The starting design is a nanobody of 120 residues with no reliably predicted way of sitting on its target, an acyl carrier protein from a flowering plant.

Target sequence: MAAAAGTSISALSGSRSLQLNQAKPETVNKVCEIVKKQLALPADSAVTGESKFAELGADSLDTVEIVMGLEEEFGISVEEDSAQSILTVQDAADMIEKLAGEKSA

Starting nanobody: EVQLAESGGGLVEPGGSLRLSCAASGRTFHLLVMGWGRQAPGKQRELVATISDGGEIRYVDSVKGRFTISRDNAKNTVYLQMNSLKPEDTAVYYCNALREDRDGRQYFSWGQGTQVTVSS

This is the structural model for those sequences.
């Protein structure tokens, strides 16, 4: 049962990004900027949505600071029981848009 | 499964001091990264201070030199000593904890909050 789409966006595993919780590039970029700032990475560091926080050198204090910075920037509240875990920049961006969308609705 | 309970808030004059306490439940307190955030009326919650399981401490610039975070692992308690309080420090103060499960997933949680009011 293929979706009616033959779009390139859905090529990997069916329809995603456009109608689901995948974050906009703008949100991903904002998260990248916050992560670079919190980890004191060089401005030209290659931080992308696929970057993992641990691979960027984030320790546990850095993780707390990143979470708090994201809450402040985007006006969201991260709760333990949300089954939200953060591994990559994309994961964080997706969480942000999910929480912001629920708040807007 | 971490439950957090803050205490020590109240009304204080500018220039005064308060000491907040946060008791954490559970057997793994010594592995938690603990911290404090605050939320002023009409504003988003912001970080104040964090202390790692190994005792490494960080503060936001607005409280450096005035606030001191500490932990007592024997009592499962984290403290925030607040000196030289200013009206802009008025907020609900929340304790937070970061835990990591055996699979490496990281979870962040908040307490219920304690009100701090700095006014004449």

All structures and effects described here come from computation, not from experiment. Residues are numbered sequentially along each chain, without an antibody numbering scheme. Each step mutates the incumbent, the best design so far, and its mutations carry forward only if the variant takes over.

Problem 1. The mutations R58→D/R105→P remove arginines from the binder's CDR2 and CDR3 loops, neither with assignable contacts. Is the prediction a gain, a loss or a wash?

Solution. A loss. The variant also lacks a dependable pose, so contacts cannot explain the result.

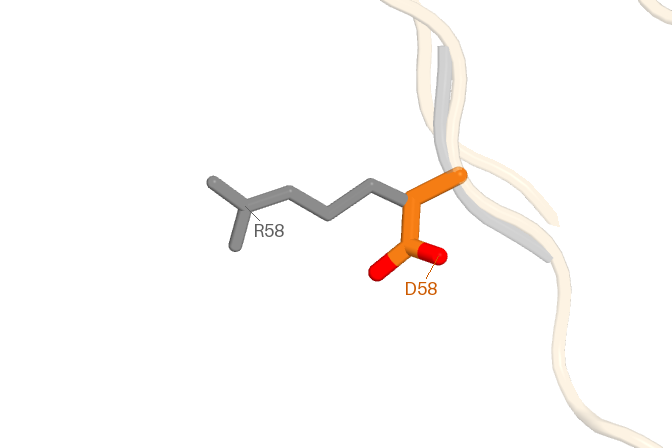
Close-up of R58→D, with the old binder laid onto the new pose, the old side chain gray and the new one orange; target residues, blue in close-ups, are too distant to draw here. Only one of the repeated predictions is pictured each time, with dashes for its possible hydrogen bonds; the text follows the consensus of the predictions, so the two can differ.

Problem 2. Could R58→K/R99→K, which keeps both positive charges in the still unplaced binder, cost it some grip?

Solution. Yes, the predicted grip loosens. The placement stays uncertain, and neither lysine can be blamed individually.

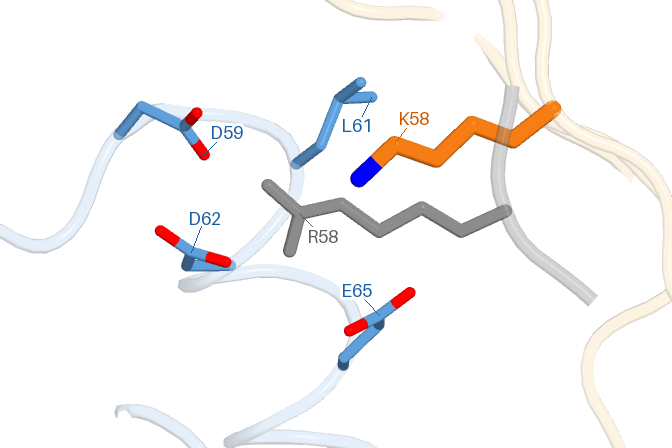
R58→K with target D59, L61, D62 and E65.

Problem 3. Suppose F108→Y adds a hydroxyl to a CDR3 ring whose contacts are unknown. What happens to binding?

Solution. Predicted binding decreases, again without a trustworthy structure to say why.

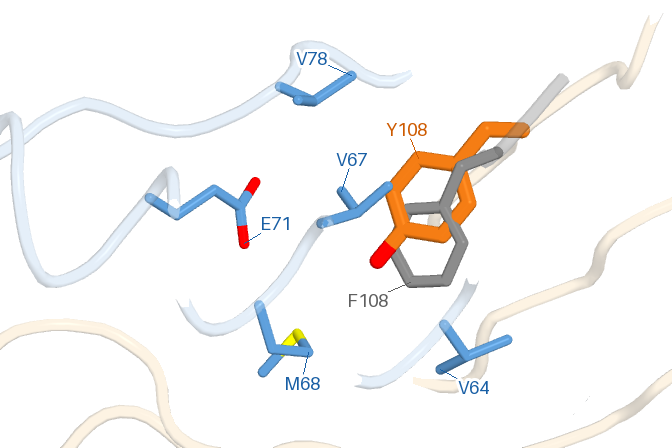
F108→Y with target V64, V67, M68, E71 and V78, the old binder laid onto the new pose.

Problem 4. T50→S/Q106→L changes CDR2 and CDR3 residues that have no defined partners. Does this variant outperform the incumbent?

Solution. It does in the prediction, and it becomes the incumbent. A credible pose appears: binder S50 grazes target L61, while binder L106 rests against target F53 and T63 and makes a backbone-to-backbone hydrogen bond with target I86. Leucine's nonpolar surface may help seat CDR3, although the two mutations are not tested separately.

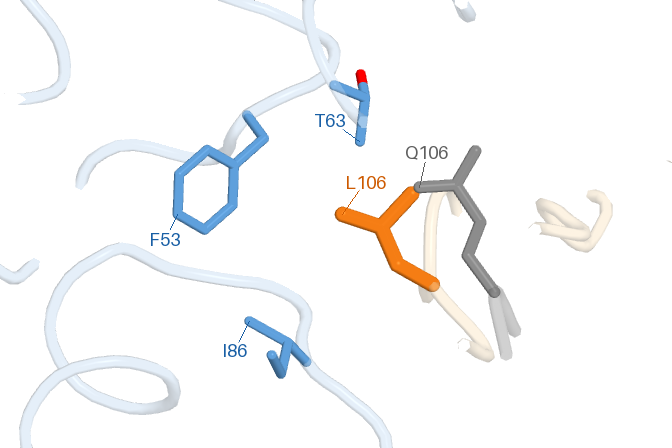
Q106→L with target F53, T63 and I86.

Problem 5. Binder R58 now forms salt bridges with target D59, D62 and E65 and lies against L61, while binder G104 brushes target I86 and L87. A quick check on R58→Y/G104→N: gain, loss or wash?

Solution. A large predicted loss, with no reliable pose left. Neutral tyrosine cannot replace the salt bridges, which is a likely cause, though replacing glycine may also matter.

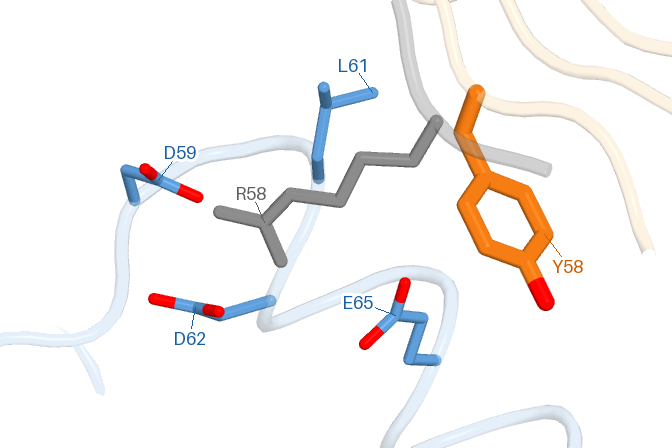
R58→Y with target D59, L61, D62 and E65.

Problem 6. Binder G104 skims target I86 and L87, and binder L106 engages target F53, T63 and I86. Could G104→W/L106→M weaken the hold?

Solution. Yes, the modelled hold loosens greatly and the placement becomes uncertain. Bulky tryptophan may disturb the loop, or flexible methionine may seat less well than leucine.

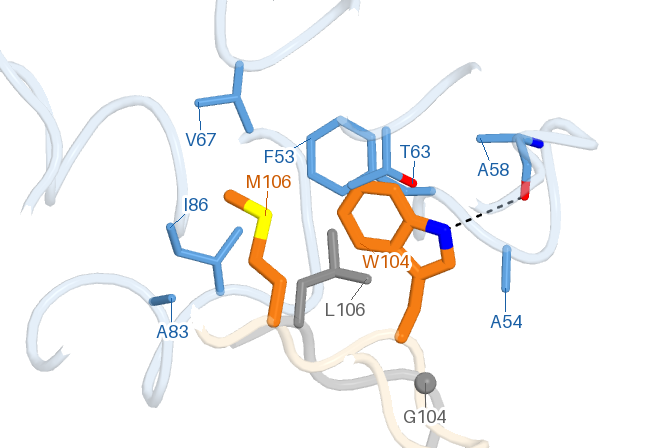
G104→W/L106→M with target F53, A54, A58, T63, V67, A83 and I86.

Problem 7. S50→R/R58→V puts arginine where the binder just reaches target L61 and removes the one bridging target D59, D62 and E65. What happens to binding?

Solution. Computed binding falls sharply, and no clear pose survives. An arginine elsewhere in CDR2 apparently cannot stand in for R58, and it may itself crowd the interface.

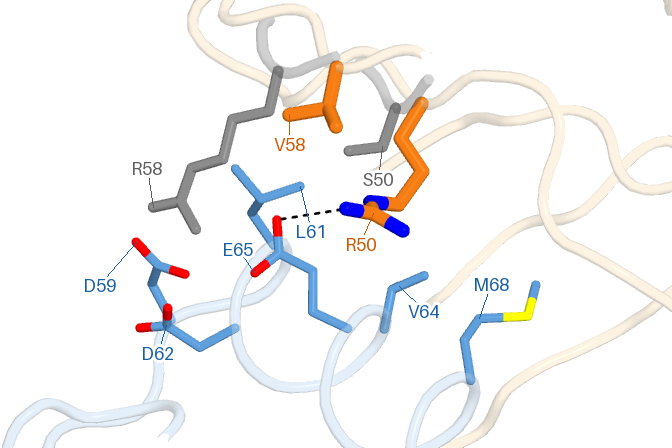
S50→R/R58→V with target D59, L61, D62, V64, E65 and M68.

Problem 8. In CDR3, L98 sits against target T63 and V64, while R105 hydrogen-bonds to target S85 and lies along S85 and L87. Is it fair to say that L98→I/R105→V beats the incumbent?

Solution. No, it is predicted to do far worse, and its contacts cannot be trusted. Both new side chains branch close to the backbone, which might distort the loop.

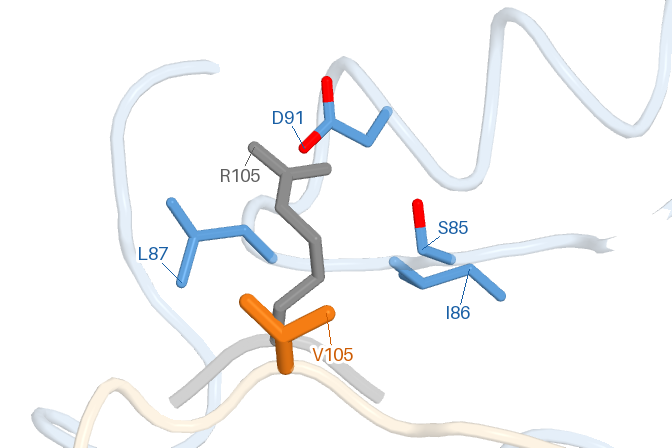
R105→V with target S85, I86, L87 and D91.

Problem 9. Binder S52, in CDR2, touches target L61, and binder R105 still engages target S85 and L87. Is S52→N/R105→N a gain, a loss or a wash?

Solution. A large predicted gain, giving a new incumbent. N52 keeps the L61 contact and hydrogen-bonds to target S60, while N105 rests on S85. Binder V33 gains packing with target L61, and binder Y107 with target A83. Binder L106 exchanges target F53 and T63 for L87. The benefit may come from this broader resettling, and neither asparagine can take sole credit.

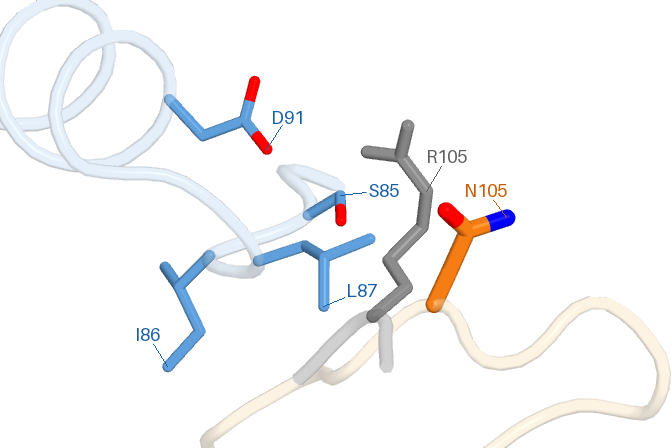
R105→N with target S85, I86, L87 and D91.

Problem 10. Binder D103, in CDR3, has no lasting contact with the target. Could D103→Y cost some grip?

Solution. No, the predicted grip stays about the same, and the incumbent keeps D103. Tyrosine finds no steady partner either, which probably explains the indifference. A new hydrogen bond from binder Q112 to target E80 brings no evident benefit.

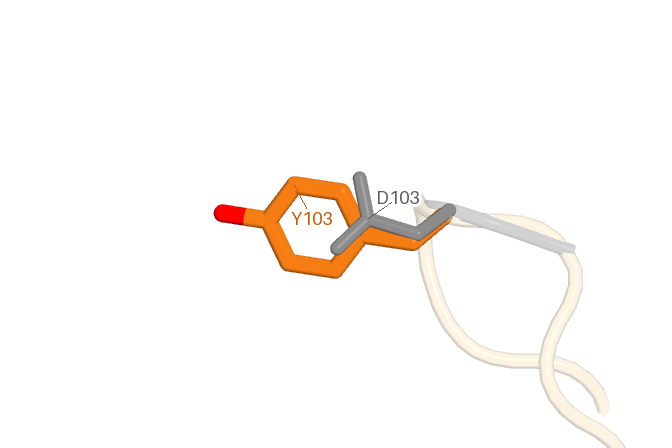
D103→Y, with no target residue near enough to draw.

Problem 11. Binder S50 lightly touches target L61 and V64, and binder N52 engages target S60 and L61. How does binding respond to S50→D/N52→Y?

Solution. Predicted binding drops steeply, and the pose is no longer dependable. Aspartate brings negative charge toward a nonpolar patch on an acidic helix, while tyrosine may be too large to preserve the S60 hydrogen bond. Either could be responsible.

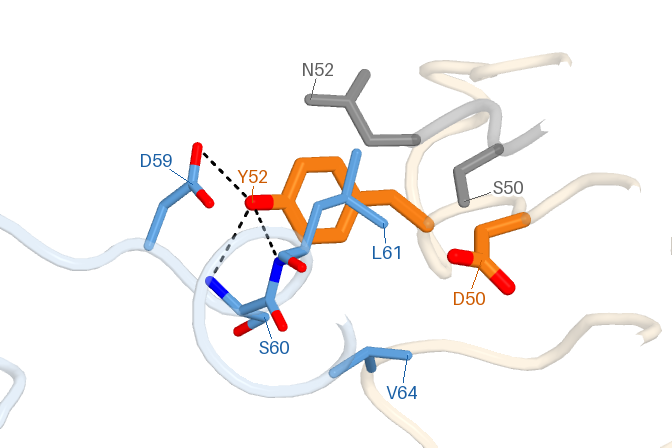
S50→D/N52→Y with target D59, S60, L61 and V64.

Problem 12. Binder G104 grazes target L87, and binder N105 rests on target S85. Does G104→R/N105→W outperform the incumbent?

Solution. No, it underperforms in the model. R104 hydrogen-bonds to target S85 and contacts S85 and L87. W105 meets target F53, T63, V67 and I86, pairing backbones with I86. The pose shifts, however: binder E100 and D103 gain contacts, but binder V33 leaves target S60 and L61, and framework R45 loses its hydrogen bond to target S77. The gains around CDR3 seem not to repay the losses elsewhere.

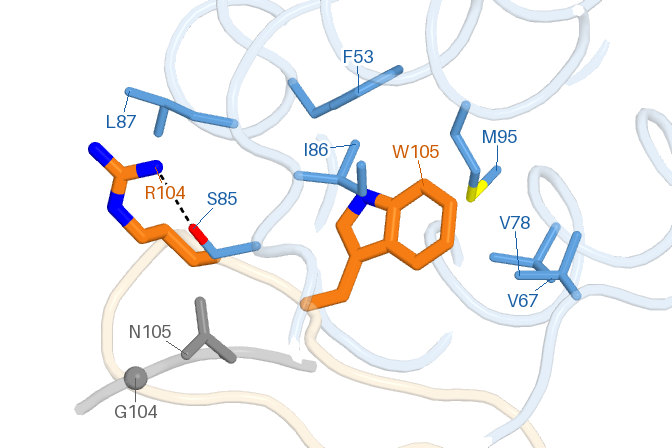
G104→R/N105→W with target F53, V67, V78, S85, I86, L87 and M95, the old binder laid onto the new pose.

Problem 13. Binder R58 bridges target D59, D62 and E65, while binder L106 touches target L87 and bonds to the I86 backbone. Is R58→H/L106→Y a gain, a loss or a wash?

Solution. A predicted loss. Y106 keeps the backbone bond and leans on target T63, but H58 only brushes target L61 and E65. The missing salt bridges are the likeliest reason.

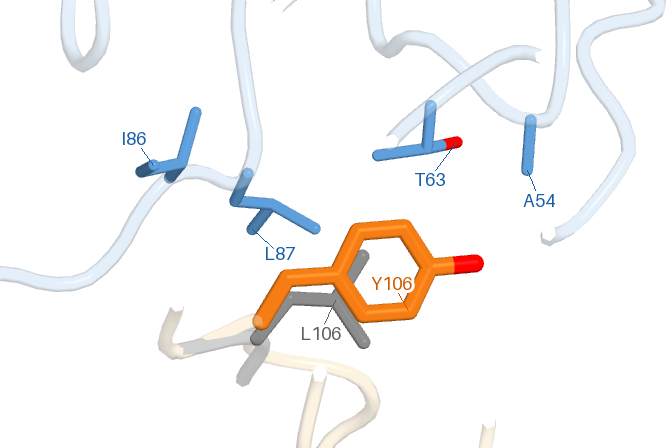
L106→Y with target A54, T63, I86 and L87.

Problem 14. Binder F29, in CDR1, makes no persistent target contact. Could removing its ring with F29→G loosen the grip?

Solution. No, the computed grip tightens, and this variant becomes the incumbent. G29 has no steady contact either, but binder L106 gains packing against target I86. The effect is presumably indirect, since contacts at position 29 do not explain it.

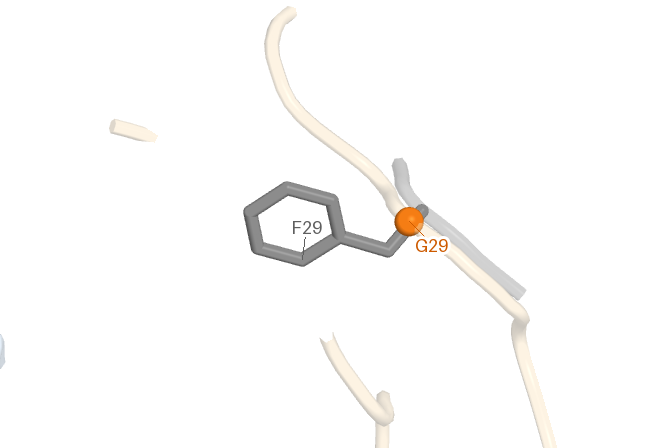
F29→G, with no target residue near enough to draw.

Problem 15. Binder F108 now nestles against target V64, V67 and V78. What happens to binding if F108→Y is introduced in this setting?

Solution. Predicted binding decreases greatly, although Y108 touches the same valines. Binder R99 gains a salt bridge to target D81, while binder Q44 and N105 lose packing on target E72 and S85, respectively. A plausible reason is the cost of burying a polar hydroxyl among nonpolar side chains, which would also fit step 3.

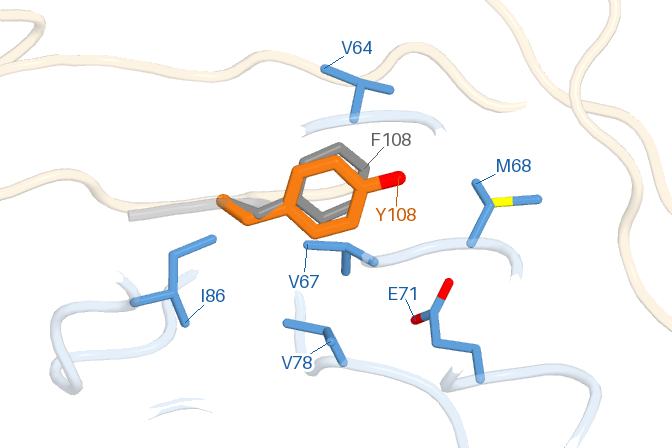
F108→Y with target V64, V67, M68, E71, V78 and I86.

Problem 16. Binder G29 has no regular partner, and binder N105 contacts target S85. Is it accurate to say that G29→E/N105→Y improves on the incumbent?

Solution. No, it is predicted to bind less well. E29 finds no steady contact, Y105 covers target S85 and L87, and binder L32 gains packing on target S60. Binder L106, though, loses its backbone hydrogen bond to S85 and its packing on L87. The ring may displace its neighbour, or losing glycine may undo the benefit of step 14.

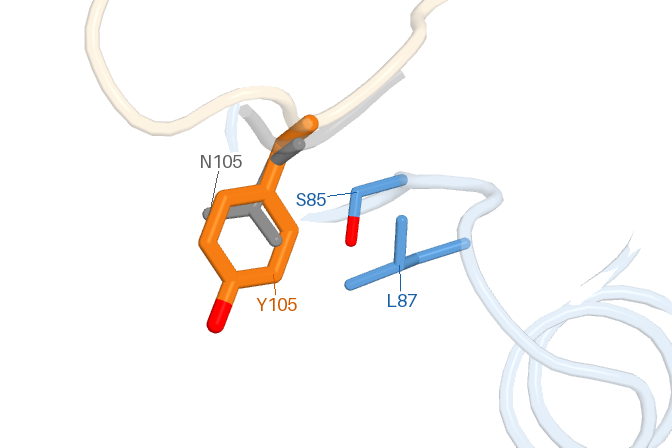
N105→Y with target S85 and L87.

Problem 17. R58→H alone replaces the arginine that pairs with target D59, D62 and E65 and lies across L61 and E65. Gain, loss or wash?

Solution. A computed loss. H58 retains only a glancing contact with E65. This step isolates position 58 and suggests that histidine, shorter and mostly uncharged, lacks the reach and charge that the acidic cluster favors.

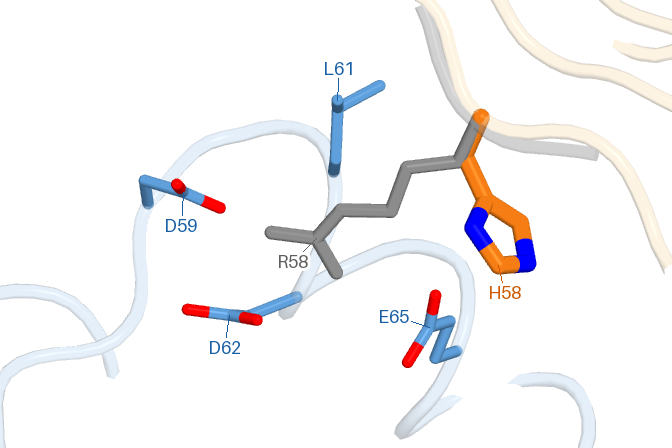
R58→H with target D59, L61, D62 and E65.

Problem 18. Binder S50 only just reaches target L61 and V64. Could the larger side chain of S50→I cost some grip?

Solution. No, the expected grip is essentially unchanged, and S50 stays. I50 packs against both residues and binder Q44 gains a hydrogen bond to the target E72 backbone, but framework L47 loses its packing on V64. One nonpolar contact may simply replace another.

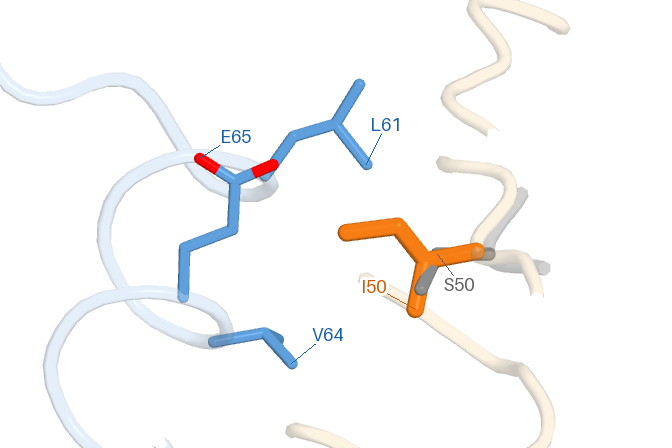
S50→I with target L61, V64 and E65.

Problem 19. Binder L32, in CDR1, skims target S60, and binder R58 holds the target's acidic cluster. What does L32→E/R58→P do to binding?

Solution. Modelled binding decreases. E32 still only skims S60, and P58 touches target L61 without any salt bridge, probably the main cost. Elsewhere, binder R99 and W110 gain bonds to target D81 and V78, while binder L106 loses packing on target I86 and binder S109 loses its bond to target E80.

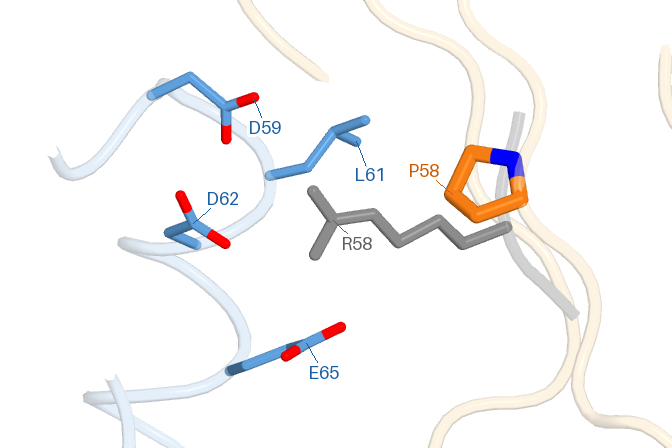
R58→P with target D59, L61, D62 and E65.

The best design overall is the incumbent from step 14, carrying F29→G/T50→S/S52→N/R105→N/Q106→L. It has a confidently modelled interface and is predicted to bind far better than the start.

Final sequence: EVQLAESGGGLVEPGGSLRLSCAASGRTGHLLVMGWGRQAPGKQRELVASINDGGEIRYVDSVKGRFTISRDNAKNTVYLQMNSLKPEDTAVYYCNALREDRDGNLYFSWGQGTQVTVSS

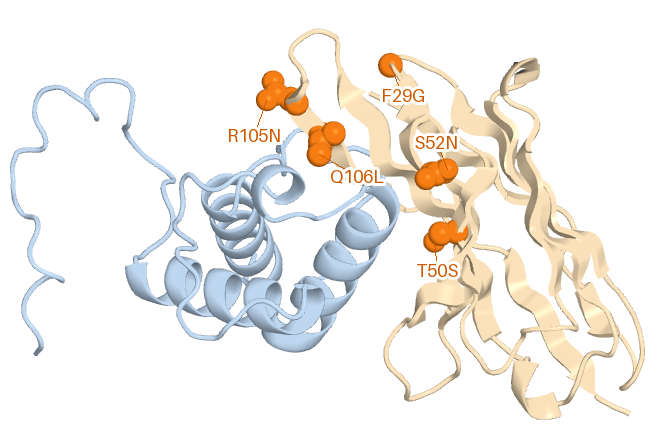
The whole final complex, with the target pale blue, the binder pale orange and the side chains that differ from the start as orange spheres.

The predictions favor a binder that matches both the acidic and the nonpolar parts of this target. Arginine at binder position 58 pairs with target D59, D62 and E65. Phenylalanine at 108 covers target V64, V67 and V78. Around them, the binder's hydrophobic V33, L47, L98 and W110 cover the target helix from S60 to M68, and binder R45, S109 and W110 hydrogen-bond to target S77, E80 and E71, respectively.

Along the target loop from A83 to L87, the favored binder has leucine at 106, with its backbone bonded to the target's, flanked by a compact asparagine at 105 and tyrosine at 107. Asparagine at 52 suits the surface at target L61, although the residues at 52, 105 and 106 all arrive in double mutations. Serine and isoleucine serve about equally at 50, position 103 tolerates tyrosine, and glycine is preferred to phenylalanine at 29 without steadily touching the target.

The predictions argue against replacing binder R58 or adding a hydroxyl to F108. With less certainty, because the evidence comes from paired mutations, they also disfavor charge at 50, large aromatic rings at 52 or 105, and giving up glycine at 104.